# Editing a minibinder against a beta flower protein

Our target is a 4-fold beta flower domain-containing protein from Stappiaceae, possibly a single domain of it.

Here is the target sequence: MDLFDKNGQPVAYIRDGYLHYWDGTPAAYVQNDAVYSLKRDLVSYLVNGWIIDRSGHAVVFSEDAAGGPMKPGRGMTPLKPFAPLQPIAPLMTLPALRPLQTMNWSRFSLKELLDH

And here is our starting design, a 94-residue minibinder: NRALESFRRTFVENGISEARARRQVRNMRRILREEDPEDPGFVERAARRFRRALRRNRPPGMDPARQQEIERAALRGFRALLRLHRAAARRARQ

Structure prediction before any mutation:
């Protein structure tokens, strides 16, 4: 699943329980329709093909994303890297509460959200 | 073999057909089985075999620049895998 920012730029992809930047480095875990930092802290949610912040505002979108703000035209995705084997992701705690999706873009970039 | 499955999926995600991706993974598996990871020059000899396999299995009609980019990326990844394979073999000898 390729992910694009509010300017339509490709910023990450989801594969095998991990969110990756386009250099192939893992940036987060993706489980339970949620996104966890590499320290295993809940940081965001996957809803209707969007990653949304704790207020429900859109951070990034996938091709098939629905129910969020107007999607910009998507930029060209780079070549997927032949990255080193990632370990099987550990099991994460279920998120306690999910925000309602809004029609607004988040003030946070994906990187800002994942970096704390 | 999670590493080889990762290569297959990455080939497909980069626009290589499922059939061609599986052929390349079979070639990689054969190279890893047949080459002695403790021989001097193992990494470069195995990588040269894989480069030849990549060239034999080029999809018709793909942009040559994109095909070369995929091949370079696959070779970089395979060299990394070969170094891990060699390290594992050296540990198992101890």
């Amino acid at each position: 699943m390729d992910l694009f920012d509010k300017n339509g730029q490709p910023v990450a992809y989801i594969r095998d329980g991990y969110l990756h930047y386009w250099d192939g480095t893992p940036a987060a875990y993706v489980q339970n329709d949620a996104v966890y930092s590499l320290k295993r802290d809940l940081v965001s949610y996957l809803v209707n093909g969007w990653i949304i912040d704790r207020s429900g505002h859109a951070v990034v979108f996938s091709e098939d994303a629905a129910g969020g703000p107007m999607k910009p035209g998507r930029g060209m995705t780079p070549l997927k890297p032949f990255a080193p084997l990632q370990p099987i992701a550990p099991l994460m705690t279920l998120p306690a509460l999910r925000p309602l999706q809004t029609m607004n873009w988040s003030r946070f970039s994906l990187k800002e959200l994942l970096d704390h | 073999n999670r590493a080889l499955e990762s290569f297959r999926r990455t080939f497909v995600e980069n626009g290589i057909s499922e059939a061609r991706a599986r052929r390349q993974v079979r070639n990689m598996r054969r190279i890893l089985r047949e080459e002695d990871p403790e021989d001097p020059g193992f990494v470069e000899r195995a990588a040269r075999r894989f480069r030849r396999a990549l060239r034999r299995n080029r999809p018709p009609g793909m942009d040559p620049a994109r095909q070369q980019e995929i091949e370079r990326a696959a070779l970089r990844g395979f060299r990394a895998l070969l170094r891990l394979h060699r390290a594992a073999a050296r540990r198992a000898r101890q």

Every structure and outcome here is a computational prediction, and none comes from an assay.

The site is mostly loop. The target offers Leu79, Phe82 and Leu85 as hydrophobic surfaces, with charges at Lys80, Asp16 and, on a strand, Arg15. The binder meets them with helix 1, through positions 2 to 14, and helix 4, around positions 69 to 74. We build each variant on the best design so far, which we call the baseline.

## 1. S6V, E69F, A74E

Scoring of S6V, E69F and A74E places the variant far below the baseline in predicted binding. No reliable pose emerges, so we reason from the old contacts. Valine cannot make the side-chain hydrogen bond from binder Ser6 to target Arg15, and A74E puts a charge where alanine meets target Phe82. Either could hurt.

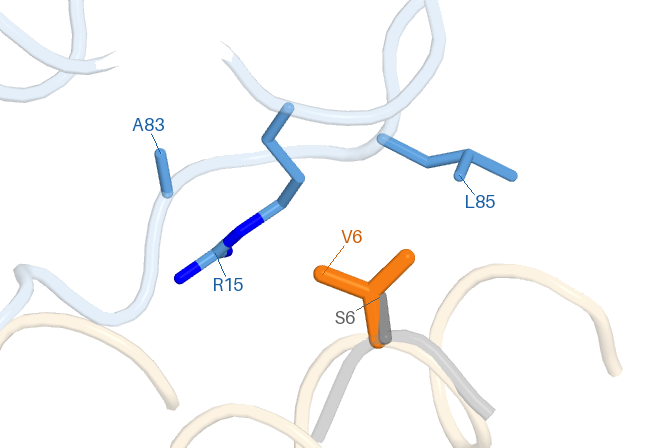
S6V, with the old side chain gray, the new one orange, and target Arg15, Ala83 and Leu85 blue. Here and below, any dashes link polar atoms that lie close in one sampled model; some don't hold up in repeat predictions, and the text doesn't count them.

## 2. F11N, E13D, I70V

Upon F11N, E13D and I70V, the complex is predicted to form far less readily, and its geometry is uncertain. In the baseline, binder Phe11 rests against target Phe82, and binder Ile70 against target Leu79. Both lose hydrophobic surface, a plausible cost, though we cannot separate it from shortening the acid that pairs with target Arg15.

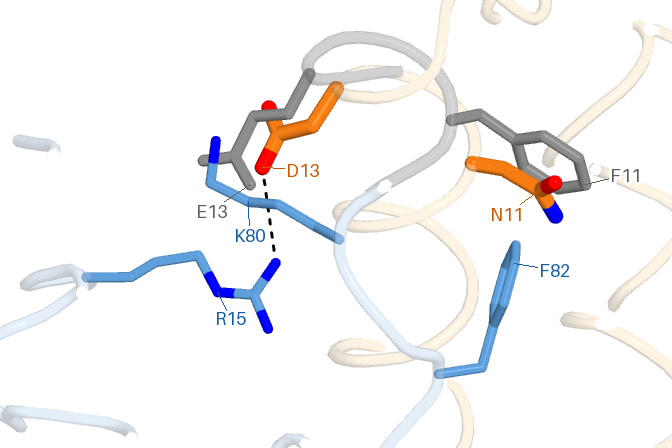
E13D and F11N, with target Arg15, Lys80 and Phe82.

## 3. E13Y, I70Y

With E13Y and I70Y on the binder, predicted affinity drops sharply, leaving no dependable pose. Tyrosine cannot replace the salt bridge from binder Glu13 to target Arg15, and the other new ring may crowd target Leu79.

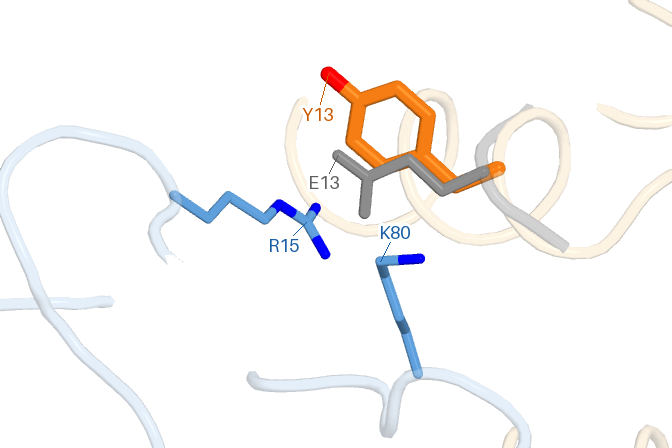
E13Y beside target Arg15 and Lys80.

## 4. R2M, F7L, E69Q

The prediction for R2M, F7L and E69Q falls below the baseline. Binder Arg2 lies against target Leu85 and hydrogen-bonds to the backbone of target Gln86, whereas methionine only grazes target Pro84. Binder Gln69 also has little hold on target Leu79.

Binder Leu7 keeps contact with target Phe82 and, along with binder Ala3 and Ser6, reaches Pro84. That serine also bonds to the backbone of target Ala83. These gains apparently do not cover the losses.

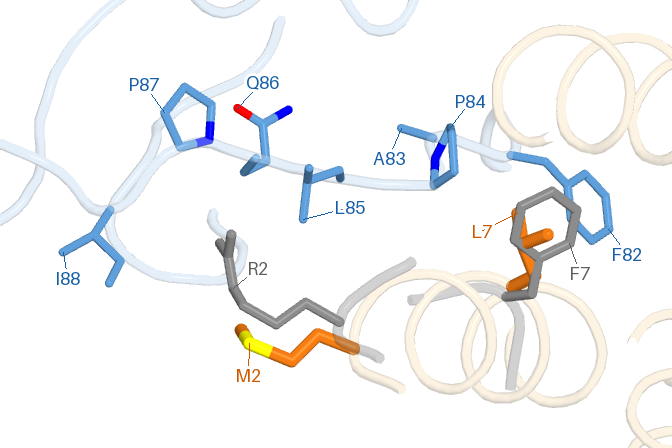
F7L and R2M along the target loop from Phe82 to Ile88.

## 5. R2E, T10K, A73E

Upon R2E, T10K and A73E, we expect the complex to form much less readily. There is no trustworthy structure to inspect, but binder Thr10 normally hydrogen-bonds to target Arg15 and nestles against target Lys80 and Phe82. Lysine there may be repelled. The glutamates, meanwhile, remove a hydrogen-bond donor at binder position 2 and bring charge toward target Phe82.

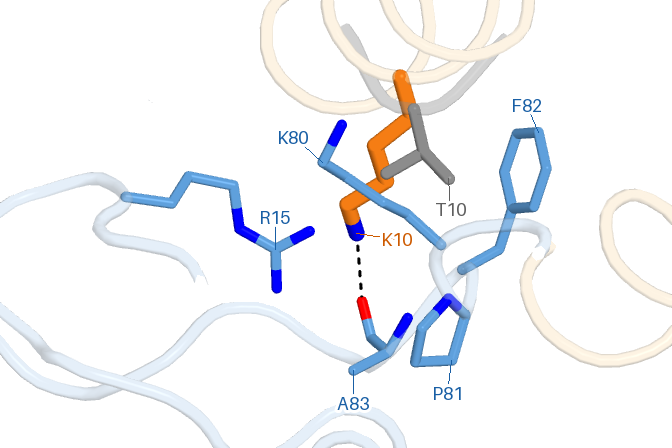
T10K among target Arg15, Lys80 and Phe82.

## 6. F7I, R9E, M62F

Put F7I, R9E and M62F on the binder, and computed affinity decreases. Binder Ile7 still meets target Phe82, and binder loop position 62 makes no lasting contact either way. R9E turns a salt bridge with target Asp16 into a meeting of two negative charges, a likely penalty.

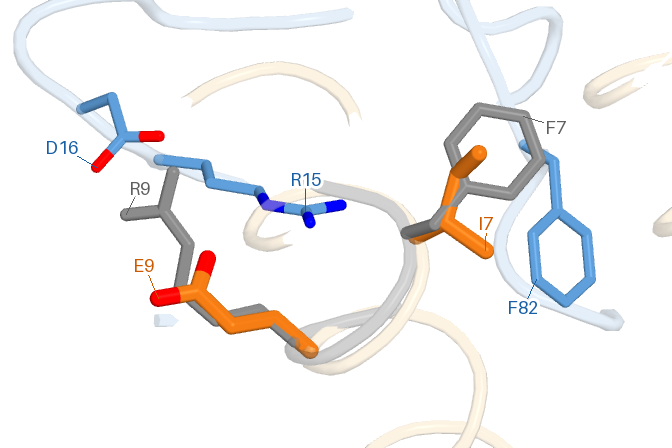
R9E and F7I, with target Arg15, Asp16 and Phe82.

## 7. R9Q, I70Q

Scoring of R9Q and I70Q places predicted binding above the baseline, so we carry both forward. Binder Arg9 pairs with target Asp16 but also sits near the positive target Arg15. Neutral glutamine gives up the salt bridge and lies against Arg15, presumably without that repulsion. Binder position 70 shifts its contact from target Leu79 to Phe82. Either edit, or both, may be responsible.

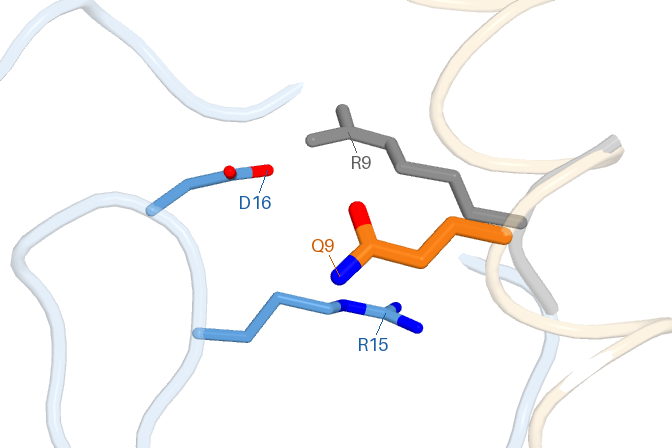
R9Q beside target Arg15 and Asp16.

## 8. S6R, L81D

Upon S6R and L81D, the modelled complex forms far less readily and has no settled arrangement. In our new baseline, binder Ser6 bonds to the backbone of target Ala83, and binder Leu81 touches target Pro84. Arginine probably brings bulk and positive charge too near target Arg15, while aspartate is a poor partner for a proline ring.

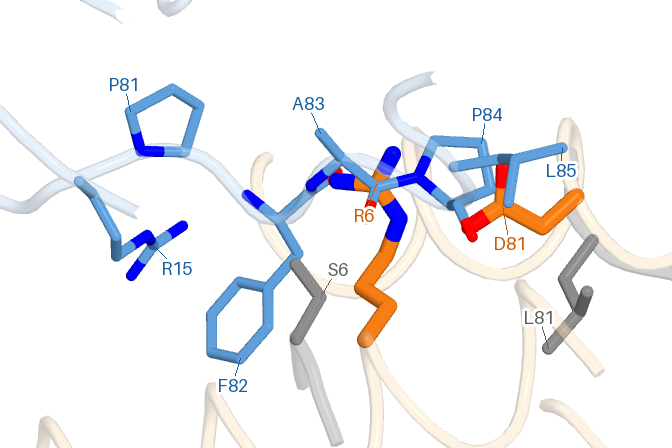
S6R and L81D laid onto the earlier design's pose, with target Arg15, Ala83 and Pro84.

## 9. R2H, T10F, A74M

With R2H, T10F and A74M, expected affinity falls steeply, and the binder cannot be placed with confidence. Binder Thr10 and Ala74 are small residues against target Phe82, so larger ones may not fit. Histidine may also fall short of target Gln86 and Ile88, which binder Arg2 reaches.

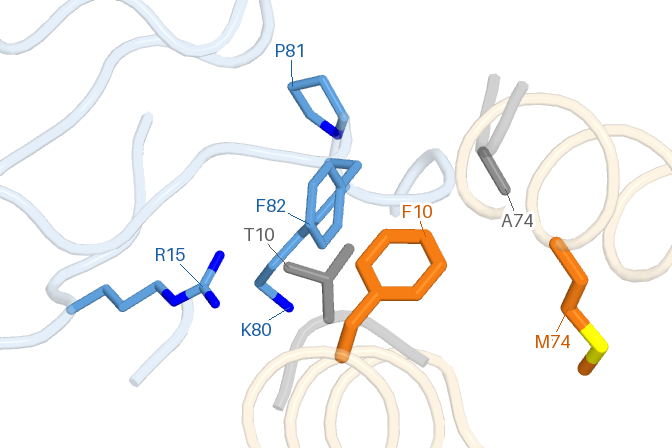
T10F and A74M, with target Arg15, Lys80 and Phe82.

## 10. F7I, Q9E, Q70I

The computation puts F7I, Q9E and Q70I far below the baseline. Binder Ile7 keeps touching target Phe82, but binder Glu9 faces the like charge of target Asp16. Binder Ile70 returns from Phe82 to target Leu79, and binder Arg66 loses its own contact with that leucine. We have removed both inherited glutamines, which may explain much of the fall.

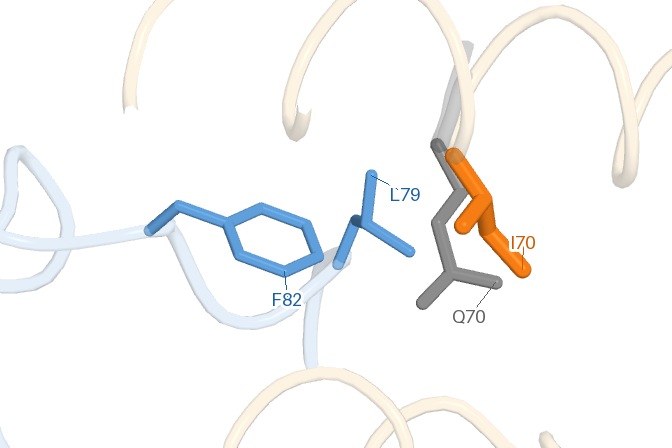
Q70I with target Leu79 and Phe82.

## 11. S6D, Q9D, N14W

Upon S6D, Q9D and N14W, the complex is predicted to form much less readily, with no convincing pose. Binder Asn14 fits against target Leu79 and Lys80 and bonds to the lysine's backbone, an arrangement tryptophan is unlikely to copy. Q9D may also bring an acid close to target Asp16.

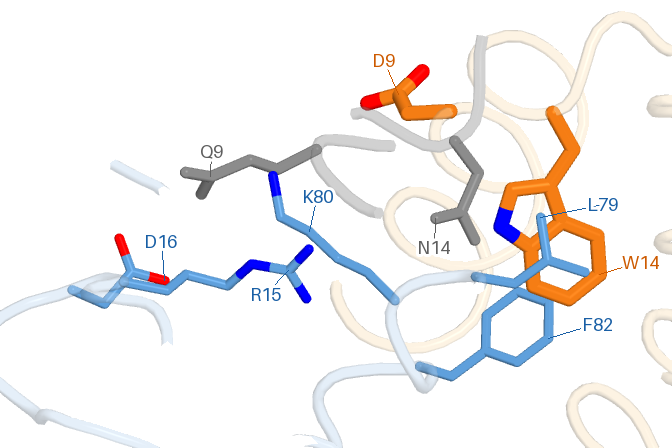
N14W and Q9D, with target Arg15, Asp16, Leu79 and Lys80.

## 12. S6N, E69A, A73S

Put S6N, E69A and A73S on the binder, and predicted affinity increases. All three join the baseline. Binder Asn6 keeps the backbone bond to target Ala83, adds a hydrogen bond to target Arg15 and touches target Leu85. Binder Ser73 bonds to the backbone of target Phe82, where alanine offers only nonpolar contact. Binder Ala69 merely brushes target Leu79.

Loops often leave backbone groups free for a partner, so the added hydrogen bonds are a reasonable explanation, although no edit is tested alone.

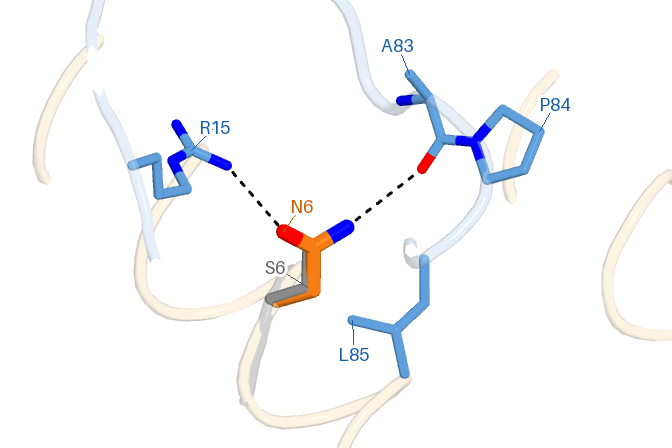
S6N among target Arg15, Ala83 and Leu85.

## 13. Q9E, E71L

Scoring of Q9E and E71L predicts weaker binding than the baseline. Binder position 71 has no stable target contact before or after. Suspicion therefore falls on binder Glu9, which is shaped much like glutamine but exchanges the contact with target Arg15 for likely repulsion from target Asp16.

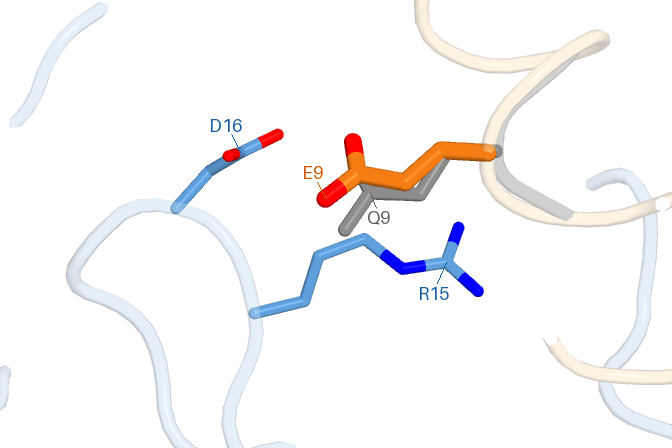
Q9E beside target Arg15 and Asp16.

## 14. Q9E, V25T, Q70I

Upon Q9E, V25T and Q70I, the modelled complex forms less readily. Binder Glu9 again approaches target Asp16, while binder position 25 stays off the interface. Binder Ile70 touches target Leu79 and Phe82, as glutamine does in this baseline, but binder Ser73 now leans on Phe82 without its backbone bond. Both the charge and the missing bond could contribute.

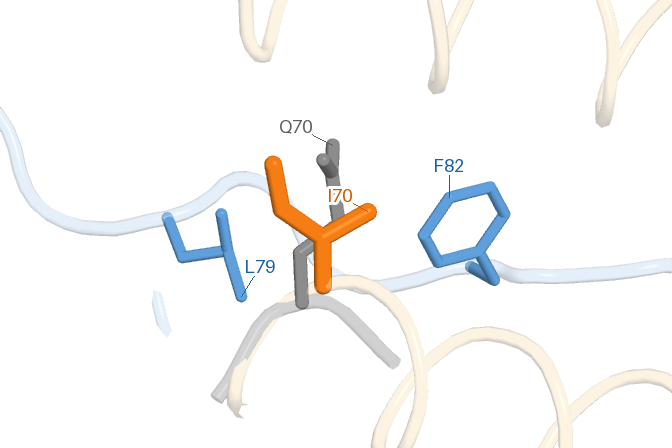
Q70I beside target Leu79 and Phe82.

## 15. F7P, Q9L, R66M

With F7P, Q9L and R66M, computed affinity decreases greatly, and no credible pose remains. Proline removes an aromatic partner for target Phe82 and probably distorts helix 1, since it lacks the backbone hydrogen a helix uses. The other edits change the binder's partners for target Arg15 and Leu79.

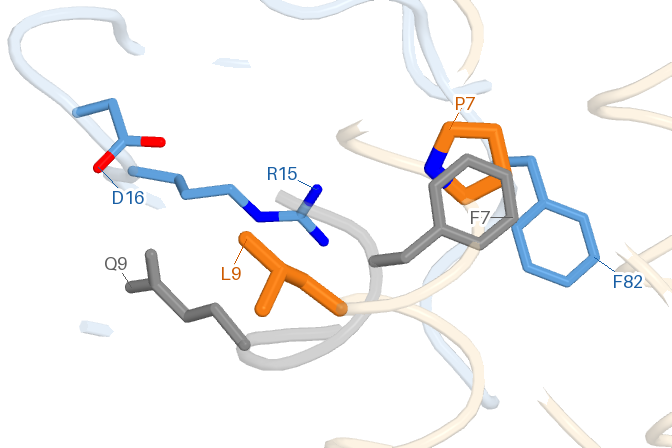
F7P and Q9L, with target Arg15, Asp16 and Phe82.

## 16. Q9E, R66F, G77M

The prediction places Q9E, R66F and G77M below the baseline. Binder Met77 spreads over target Phe82, Ala83 and Pro84, where glycine hardly reaches, and binder Phe66 preserves contact with target Leu79. However, binder Glu9 sits near target Asp16, and binder Thr10 loses touch with target Lys80. Any benefit from methionine may be hidden by those costs.

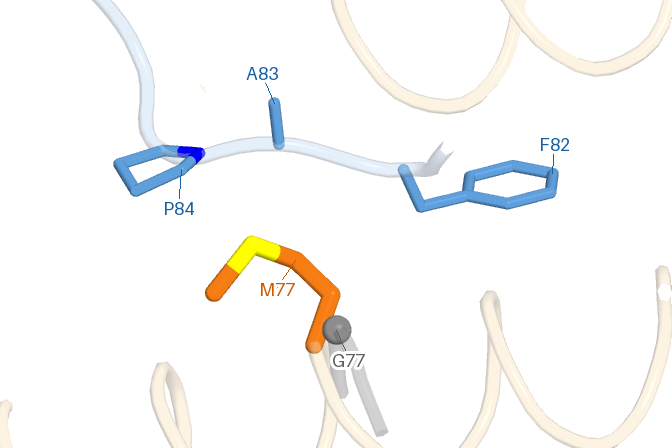
G77M with target Phe82, Ala83 and Pro84.

## 17. F7Y, E13W, N14Y

Upon F7Y, E13W and N14Y, we expect the complex to form far less readily, and its pose is unresolved. In this baseline, binder Glu13 forms salt bridges with target Arg15 and Lys80, while binder Asn14 holds the lysine's backbone. Large aromatics probably forfeit those links. We cannot isolate the effect of the added hydroxyl at binder position 7.

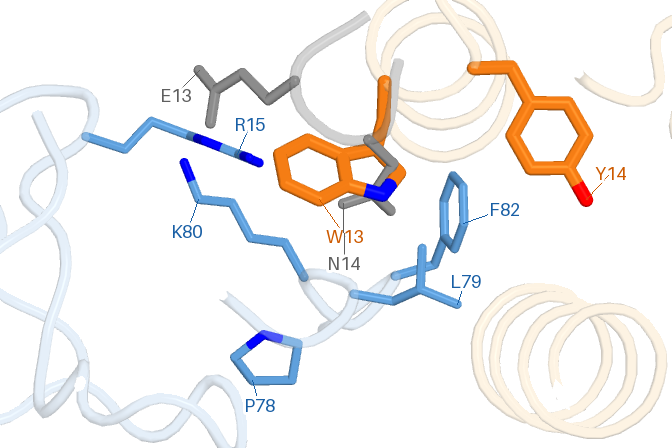
E13W and N14Y laid onto the earlier design's pose, with target Arg15, Leu79 and Lys80.

## 18. E13D, Q24I, L54V

Put E13D, Q24I and L54V on the binder, and predicted affinity increases, so we keep all three. Binder Asp13 retains the salt bridges to target Arg15 and Lys80. Binder positions 24 and 54, in helices 2 and 3, make no persistent target contact. The contacts do not explain this gain. Notice that E13D also appears in variant 2, whose loss may therefore owe more to its companion edits.

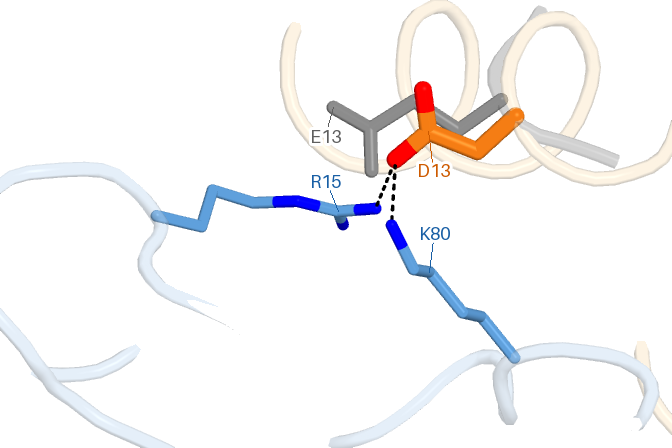
E13D beside target Arg15 and Lys80.

## The resulting design

Variant 18 is our best overall, carrying S6N, R9Q, E13D, Q24I, L54V, E69A, I70Q and A73S. Its predicted binding is far better than the starting design's, and its interface is modelled with confidence.

Here is its sequence: NRALENFRQTFVDNGISEARARRIVRNMRRILREEDPEDPGFVERAARRFRRAVRRNRPPGMDPARQQAQERSALRGFRALLRLHRAAARRARQ

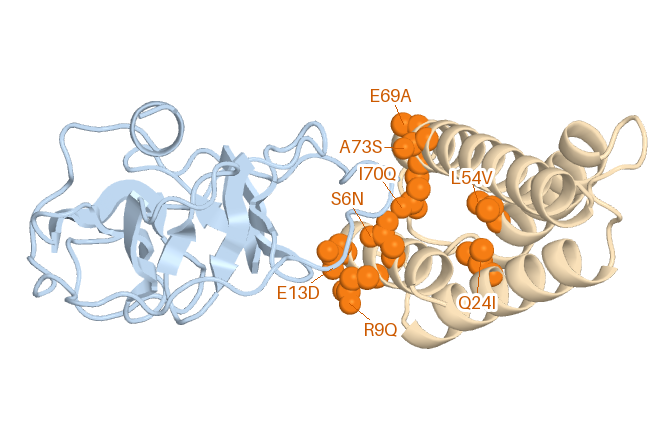
The whole final complex, with the target pale blue, the binder pale orange and side chains that differ from the start as orange spheres.

## What this target wants from a binder

Because the edits always come in groups, these preferences are inferences. The predictions favor surrounding target Phe82 with binder Phe7 and Phe11, compact Thr10 and Ala74, and Gln70, which joins binder Arg66 against target Leu79.

They also favor polar side chains that reach the target loop's backbone: binder Arg2 to target Gln86, binder Asn6 to target Ala83, binder Asn14 to target Lys80, and binder Ser73 to target Phe82.

Charge needs careful placement. An acid suits binder position 13, where it meets target Arg15 and Lys80. One helical turn away, position 9 has both target Arg15 and Asp16 as neighbours, and fares best with neutral glutamine.

Finally, the predictions favor avoiding acids at binder position 9, aromatics at 13 and 14, bulk or charge at 10 and 74, and proline within helix 1.